# Designing a minibinder for HypA

The target is the hydrogenase maturation factor HypA from Actinomycetota.

Target sequence: MHELAIADAIVQVASRHAAGRRVVAIDVRVGHLRQVVKDSLLFSFELTAQGTALEGARLNLEAVPAAGTCRVCDAYGPLGGFPLSCARCGALNVEVLEGQELEVEAVEVETDEVEVEGQLARSGGST

Starting binder sequence: GYKMRRRIFLPKPESGEYEVFIYDKNGNVLARMKLYAKDPSEVERIYEEAKKELIKIVKAKLASQ

Folding the sequences together gives this model.
Amino acid sequence: MHELAIADAIVQVASRHAAGRRVVAIDVRVGHLRQVVKDSLLFSFELTAQGTALEGARLNLEAVPAAGTCRVCDAYGPLGGFPLSCARCGALNVEVLEGQELEVEAVEVETDEVEVEGQLARSGGST
Amino acid sequence: GYKMRRRIFLPKPESGEYEVFIYDKNGNVLARMKLYAKDPSEVERIYEEAKKELIKIVKAKLASQ
């Protein structure tokens, strides 16, 4: 359910940038704190993409770990656990700077098919 | 023919960066070029110039085989 809404948003963004061209791949950054189930999102994307220019496109998911600033030790670093805490000192007083991403980073589309003359002519005598 | 693809980078719209590829029939990259177009009106012009250069690169690679 949550992943279906995300998949729909990905399809809308990617379709807008594809401008009617066939989409081959979409790169998405997904923060760990978004609690997205990868296989559910991939399945939801496949369903949502059916009948669109995105049908058959590869959805590439990059996980972004939680990280930020500890307000106790003032260091930037990983955040983990529940509730989120500084991995260095264990303090709960932290500012989250990474791990909440849900964004399309890139869309790869087919643009042209080109002929490179000479491939057939050059190989015709060597068989 | 050889398939061409364009990778469009989204989260930094002011970057204007994109990448263009030519692939062989097996899905391997034969040639690639990173491009930059800060003005959206220039994207297609720069792409068409890059396509000509990429075709030359592929021709040279195929001739060397």
């Amino acid at each position: 359910m949550h992943e279906l809404a995300i998949a729909d948003a990905i399809v809308q963004v990617a379709s807008r940038h594809a401008a009617g061209r066939r989409v081959v791949a979409i790169d998405v950054r997904v923060g760990h704190l978004r609690q997205v189930v990868k296989d559910s999102l991939l399945f939801s994307f496949e369903l949502t993409a059916q009948g669109t220019a995105l049908e058959g496109a590869r959805l590439n998911l990059e996980a972004v770990p939680a990280a930020g600033t500890c307000r106790v030790c003032d260091a930037y670093g990983p955040l983990g656990g529940f509730p989120l805490s500084c991995a260095r000192c264990g303090a709960l007083n932290v500012e989250v700077l990474e791990g909440q991403e849900l964004e399309v980073e890139a869309v790869e589309v087919e643009t042209d098919e080109v002929e490179v003359e000479g491939q057939l002519a050059r190989s015709g005598g060597s068989t | 023919g050889y398939k061409m693809r364009r990778r469009i980078f989204l989260p930094k719209p002011e970057s204007g960066e994109y990448e263009v590829f030519i692939y062989d029939k097996n899905g391997n990259v034969l040639a690639r070029m990173k491009l930059y177009a800060k003005d959206p009106s220039e994207v297609e012009r720069i792409y068409e110039e890059a396509k000509k250069e990429l075709i030359k690169i592929v021709k040279a690679k195929l001739a060397s085989q």

All structures and outcomes here come from computation, not from experiment.

## The loop and the helix

The first candidate combines Leu10Val and Leu62His. The binder's Leu10, just past its first strand, rests against target His17, Val104 and Glu105 and shares a backbone hydrogen bond with Glu105. Leu62, on the binder's helix, touches target Val116. The pair is predicted to bind worse, and no reliable bound arrangement emerges. A shorter valine and a more polar histidine could each weaken a nonpolar contact, but their effects cannot be separated.

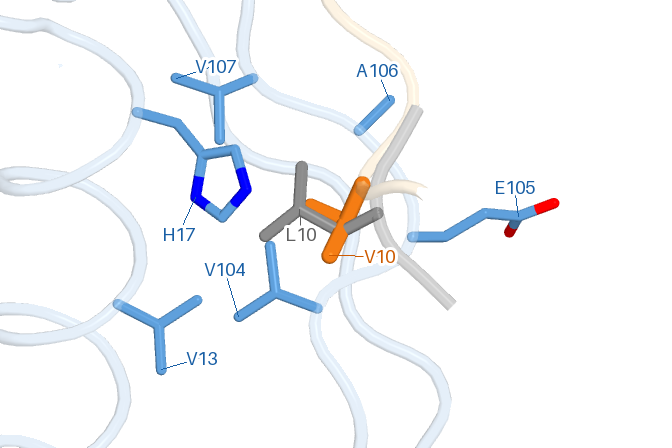
Leu10Val near target His17 and Val104 through Val107, with the old side chain gray, the new one orange and target residues blue. In every panel, a dashed line is a polar contact in that particular model; some don't hold up in repeat predictions, and the text doesn't count them.

The starting binder remains the working design, and next comes Lys51Tyr. This helix lysine forms a salt bridge with target Asp112 and lies against Val114. Predicted binding is worse, again with the binder's placement uncertain. Tyrosine has no positive charge to offer the aspartate, which probably explains the loss.

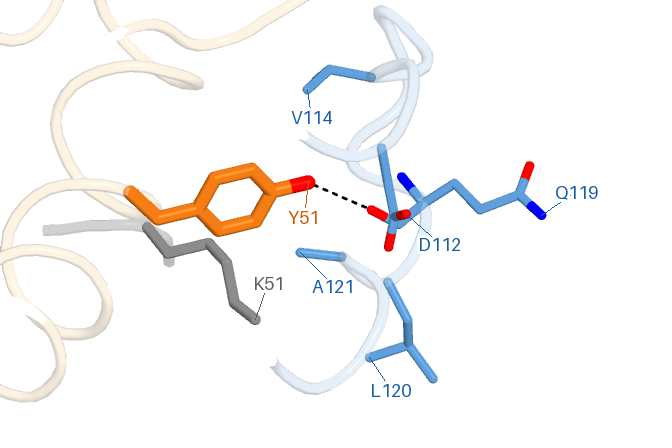
Lys51Tyr beside target Asp112 and Val114.

## The first strand and its neighbors

Ile8Gln changes a strand residue whose only contact is a backbone hydrogen bond with target Val107. This candidate is predicted to bind better and becomes the working design. Gln8 keeps the backbone bond, while its side chain meets target His17 and hydrogen-bonds to it. A flexible amide seems to suit this polar neighbor better than a branched hydrocarbon does. Elsewhere, binder Arg7 settles against target Glu108, and binder Glu44 gains a salt bridge with target Arg21.

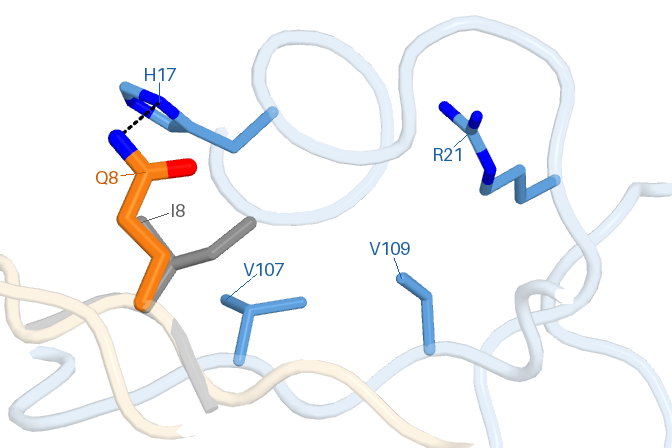
Ile8Gln among target His17, Arg21, Val107 and Val109.

The next candidate carries Arg7Glu, Glu44Asp and Lys51Tyr. On the strand, Arg7 lies against target Ala106 and Glu108. On the helix, Glu44 pairs with target Arg21, and Lys51 with target Asp112. The prediction is far worse binding, with no dependable model of the complex. Lys51Tyr has already hurt alone; placing an acid beside Glu108 and shortening the reach toward Arg21 may add to the damage.

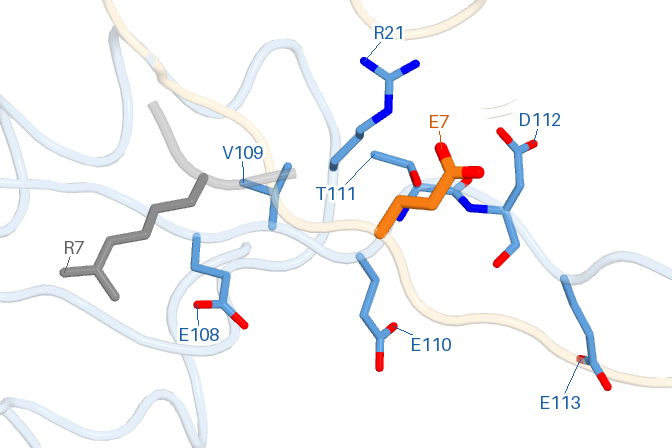
Arg7Glu with target Arg21 and Glu108 through Glu113, the variant overlaid on the earlier design's pose.

Leu10Phe puts an aromatic ring where the leucine touches target His17 and Val104. It is predicted to bind worse. Phe10 retains those neighbors and the backbone bond to Glu105, and spreads across target Glu105, Ala106 and Val107. However, binder Gln8 loses its hold on His17. The ring may crowd the histidine, so that wider contact at one position comes at the expense of another.

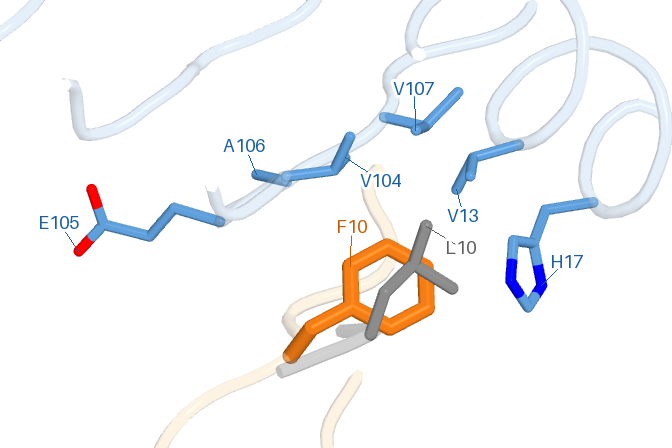
Leu10Phe with target Val13, His17 and Val104 through Val107.

Arg6Met and Tyr23Phe arrive together. Binder Arg6 makes a backbone hydrogen bond with target Val109, but its positive charge sits close to target Arg21. Tyr23, on the binder's second strand, only grazes target Glu108 in the working design. This pair is predicted to bind better, and both swaps carry forward. Met6 preserves the backbone bond, and Phe23 makes no lasting contact. Relief of the repulsion between arginines is a plausible reason, although neither swap is tested alone.

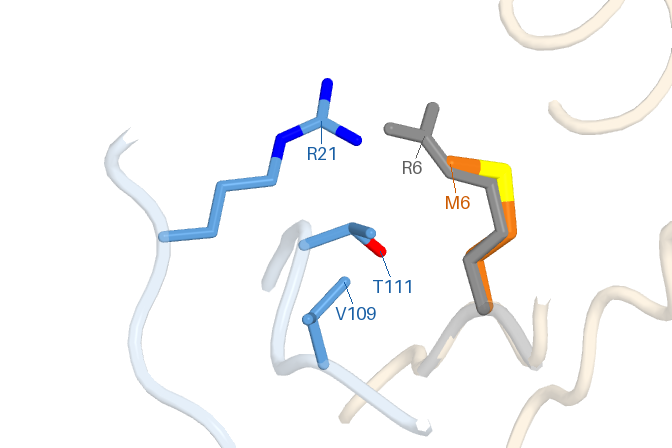
Arg6Met near target Arg21, Val109 and Thr111.

Near the start of the strand, Lys3Thr replaces a lysine that lies along target Glu113. The candidate is predicted to bind worse. Thr3 makes only glancing contact with target Glu110 and Asp112, and binder Leu62 loses touch with target Val116. A long, positive side chain probably suits this acidic stretch better than a short, neutral one.

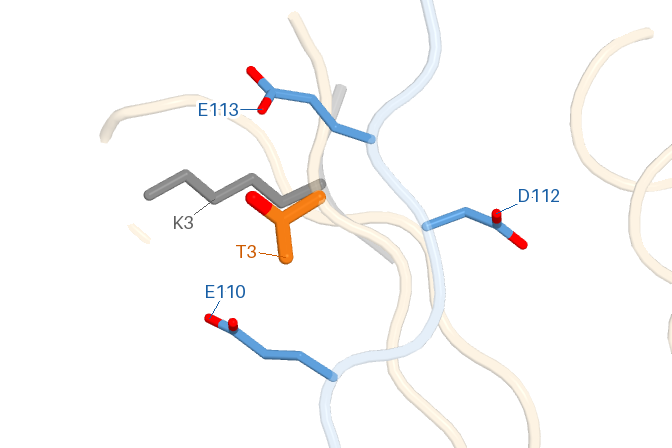
Lys3Thr beside target Glu110, Asp112 and Glu113.

Next are Met6Arg, Gln8Glu and Leu62Lys. In the current model, Met6 and Gln8 make only their backbone bonds, to target Val109 and Val107, while Leu62 touches target Val116. Together the swaps are predicted to bind far worse.

Glu8 looks attractive, with a hydrogen bond to target His17 and a salt bridge to Arg21. But Arg6 brings positive charge back beside that arginine, and Lys62 scarcely reaches Val116. Binder Arg7 also loses its salt bridge and other contact with target Glu108, and Lys3 leaves target Glu113. These losses may outweigh the gains, though no single swap can be blamed.

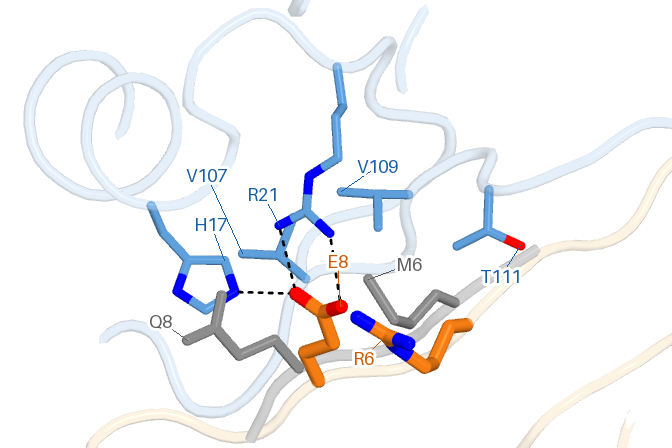
Gln8Glu and Met6Arg with target His17, Arg21, Val107, Val109 and Thr111.

## Around Glu105 and Glu108

Phe23Arg and Ser64Ala alter the binder's second strand and the end of its helix, where neither old residue keeps in contact with the target. Binding is predicted to be far worse. Arg23 forms a salt bridge with target Glu108 but also approaches the positive target Arg58, while Ala64 stays clear of the interface. Binder Arg5 loses its own bridge to Glu108, along with its proximity to Arg58. The new arginine may simply displace an existing partner, though that exchange does not readily explain so large a drop.

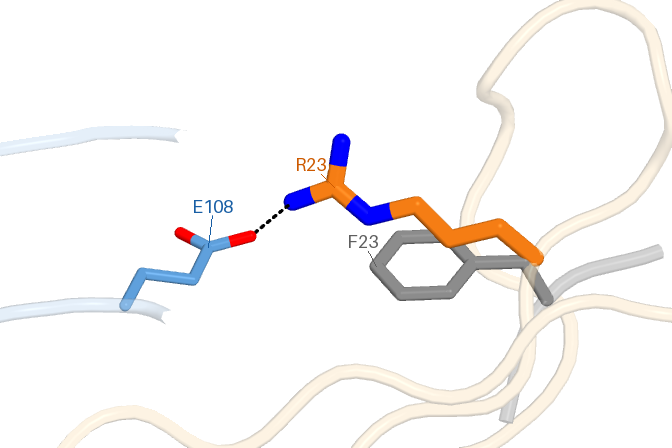
Phe23Arg beside target Glu108.

Phe9Asn changes a first-strand residue that just brushes target Glu105 and Ala106. This single swap is predicted to bind far worse, leaving no trustworthy bound arrangement. The light contacts do not account for that. Asparagine is less inclined to form strands than phenylalanine, so it may unsettle the backbone that pairs with the target.

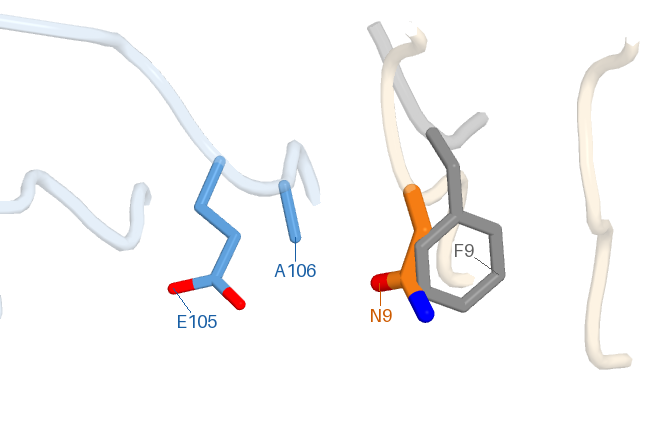
Phe9Asn near target Glu105 and Ala106.

Pro11Gly, Arg32Thr and Ser64Ala fall in the binder's loop, third strand and helix, respectively. None of the old residues has a persistent target contact. The combination is predicted to bind better, and all three swaps enter the working design. Gly11 comes lightly against target Glu105, while Thr32 and Ala64 stay out of contact. Glycine may give the loop beside Leu10 more freedom, but the contacts neither explain the gain nor identify its source.

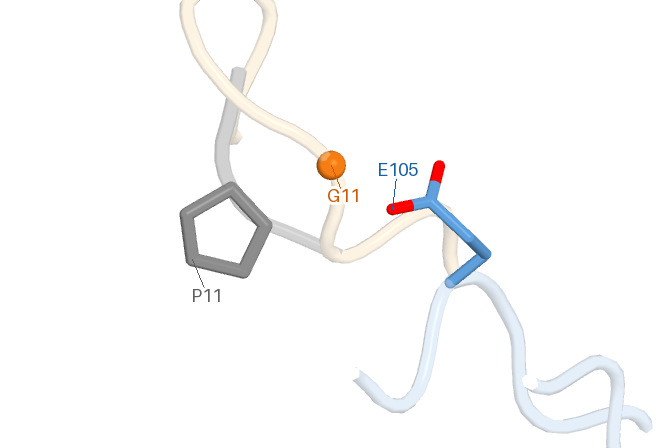
Pro11Gly near target Glu105, with the old binder overlaid on the new pose.

Phe23Arg now appears with the helix swap Val43Ala, replacing residues that both sit off the interface. This candidate is predicted to bind worse. Arg23 again bridges to target Glu108, and Ala43 makes no steady contact. Binder Lys59 gains a salt bridge with target Glu117 and Phe9 meets target Ala106, but binder Arg7 loses one with target Asp27. Arg23 may disturb the nearby charge pairing, or the smaller alanine may affect the binder's own fold.

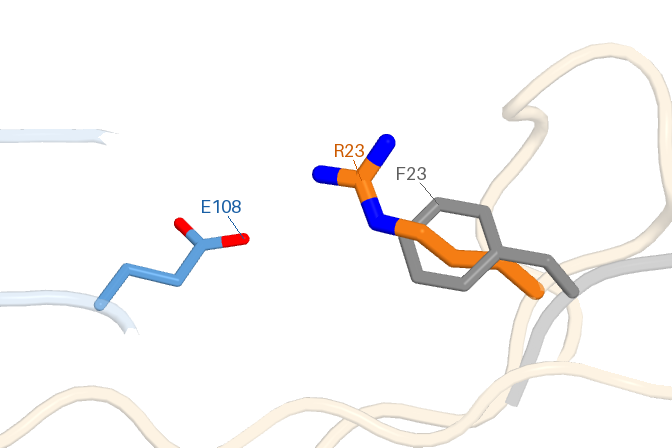
Phe23Arg and target Glu108.

Arg5Phe replaces a strand arginine that lies against target Val24, Glu108 and Val109 and forms a salt bridge with Glu108. Predicted binding is worse. Phe5 keeps all those neighbors and adds target Glu110, but cannot make the salt bridge. Extra surface contact apparently does not repay the lost charge pairing.

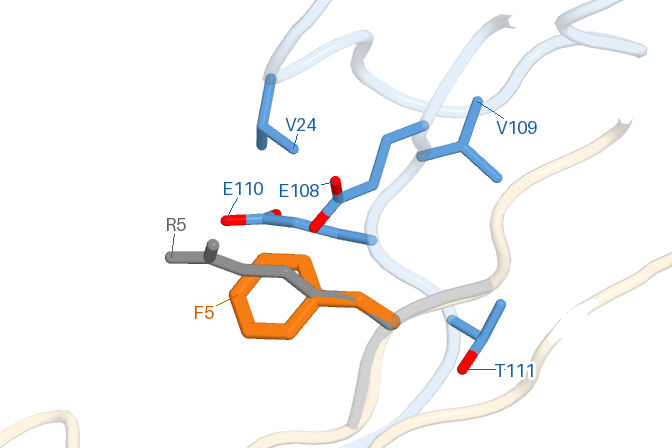
Arg5Phe with target Val24 and Glu108 through Thr111.

Another candidate joins Phe23Arg with Lys34Arg on the third strand and Pro40Glu on the helix. None of the original side chains engages the target. The trio is predicted to bind worse. The replacements make no lasting contacts either, including Arg23, so the interface offers no clear explanation.

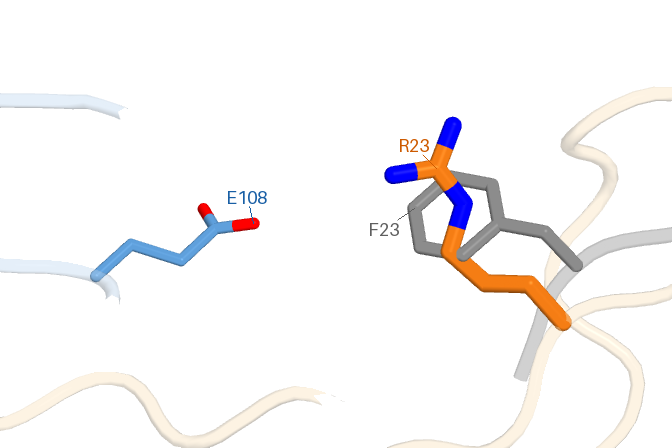
Phe23Arg shown with target Glu108.

Arg5Phe and Phe23Arg are then combined, replacing the arginine that bridges to target Glu108 and the phenylalanine that stays out of contact. The candidate is predicted to bind about as well as the working design, which is retained. Phe5 covers target Val24 and Glu108 through Glu110, while Arg23 takes over the bridge to Glu108 despite lying near target Arg58. Binder Lys3 also shifts from target Glu113 to a salt bridge with Glu110.

Compared with Arg5Phe alone, adding Arg23 recovers the predicted loss. This suggests that Arg23 is useful as a substitute for Arg5, although no candidate carrying both has improved.

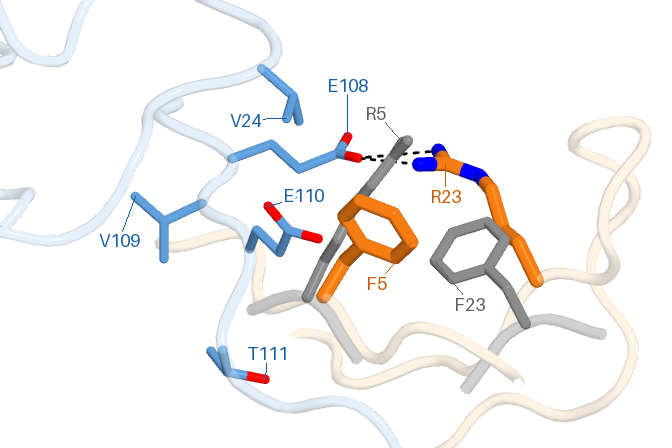
Arg5Phe and Phe23Arg with target Val24 and Glu108 through Thr111.

Arg7His changes a strand residue that forms salt bridges with target Asp27 and Glu108 and rests against Ala106 and Glu108. It is predicted to bind worse. His7 keeps only the Ala106 contact. Shorter and mostly uncharged at neutral pH, histidine is probably a poor partner for these acids.

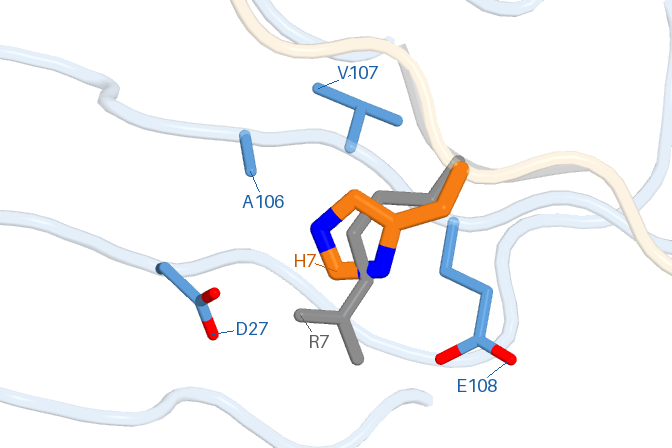
Arg7His among target Asp27, Ala106, Val107 and Glu108.

## The whole interface

The best design carries Arg6Met, Ile8Gln, Pro11Gly, Tyr23Phe, Arg32Thr and Ser64Ala. It is predicted to bind far better than the starting binder, and its interface is modelled with confidence.

Final binder sequence: GYKMRMRQFLGKPESGEYEVFIFDKNGNVLATMKLYAKDPSEVERIYEEAKKELIKIVKAKLAAQ

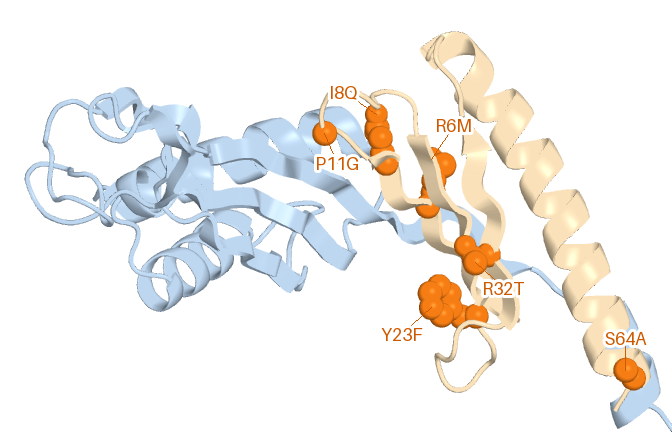
The final complex, with the target pale blue, the binder pale orange and side chains that differ from the start as orange spheres.

The predictions favor a binder whose first strand pairs with the target's strand from Glu105 to Val114, through backbone hydrogen bonds at binder positions 2, 4, 6, 8 and 10. Along it, they favor long, positive side chains facing the target's acids: Lys3 by Glu113, Arg5 by Glu108, and Arg7 between Asp27 and Glu108. Near target His17, they prefer polar Gln8 and medium-sized, nonpolar Leu10. Position 9 does better with phenylalanine than asparagine, and neutral Met6 appears preferable beside target Arg21, though that evidence comes from combined swaps.

On the binder's helix, the models favor keeping Lys51 paired with target Asp112. The best design also has Tyr47 hydrogen-bonded to target Thr111 and Asp112, Glu44 paired with target Arg21, and Ile55, Val58 and Lys59 covering target Val114 and Val116, though none of these is tested alone.

The predictions argue against removing a positive partner from the target's acids without a replacement, enlarging position 10 to phenylalanine, or adding Arg23 while Arg5 is present. A new contact is worth judging together with whatever its neighbors give up.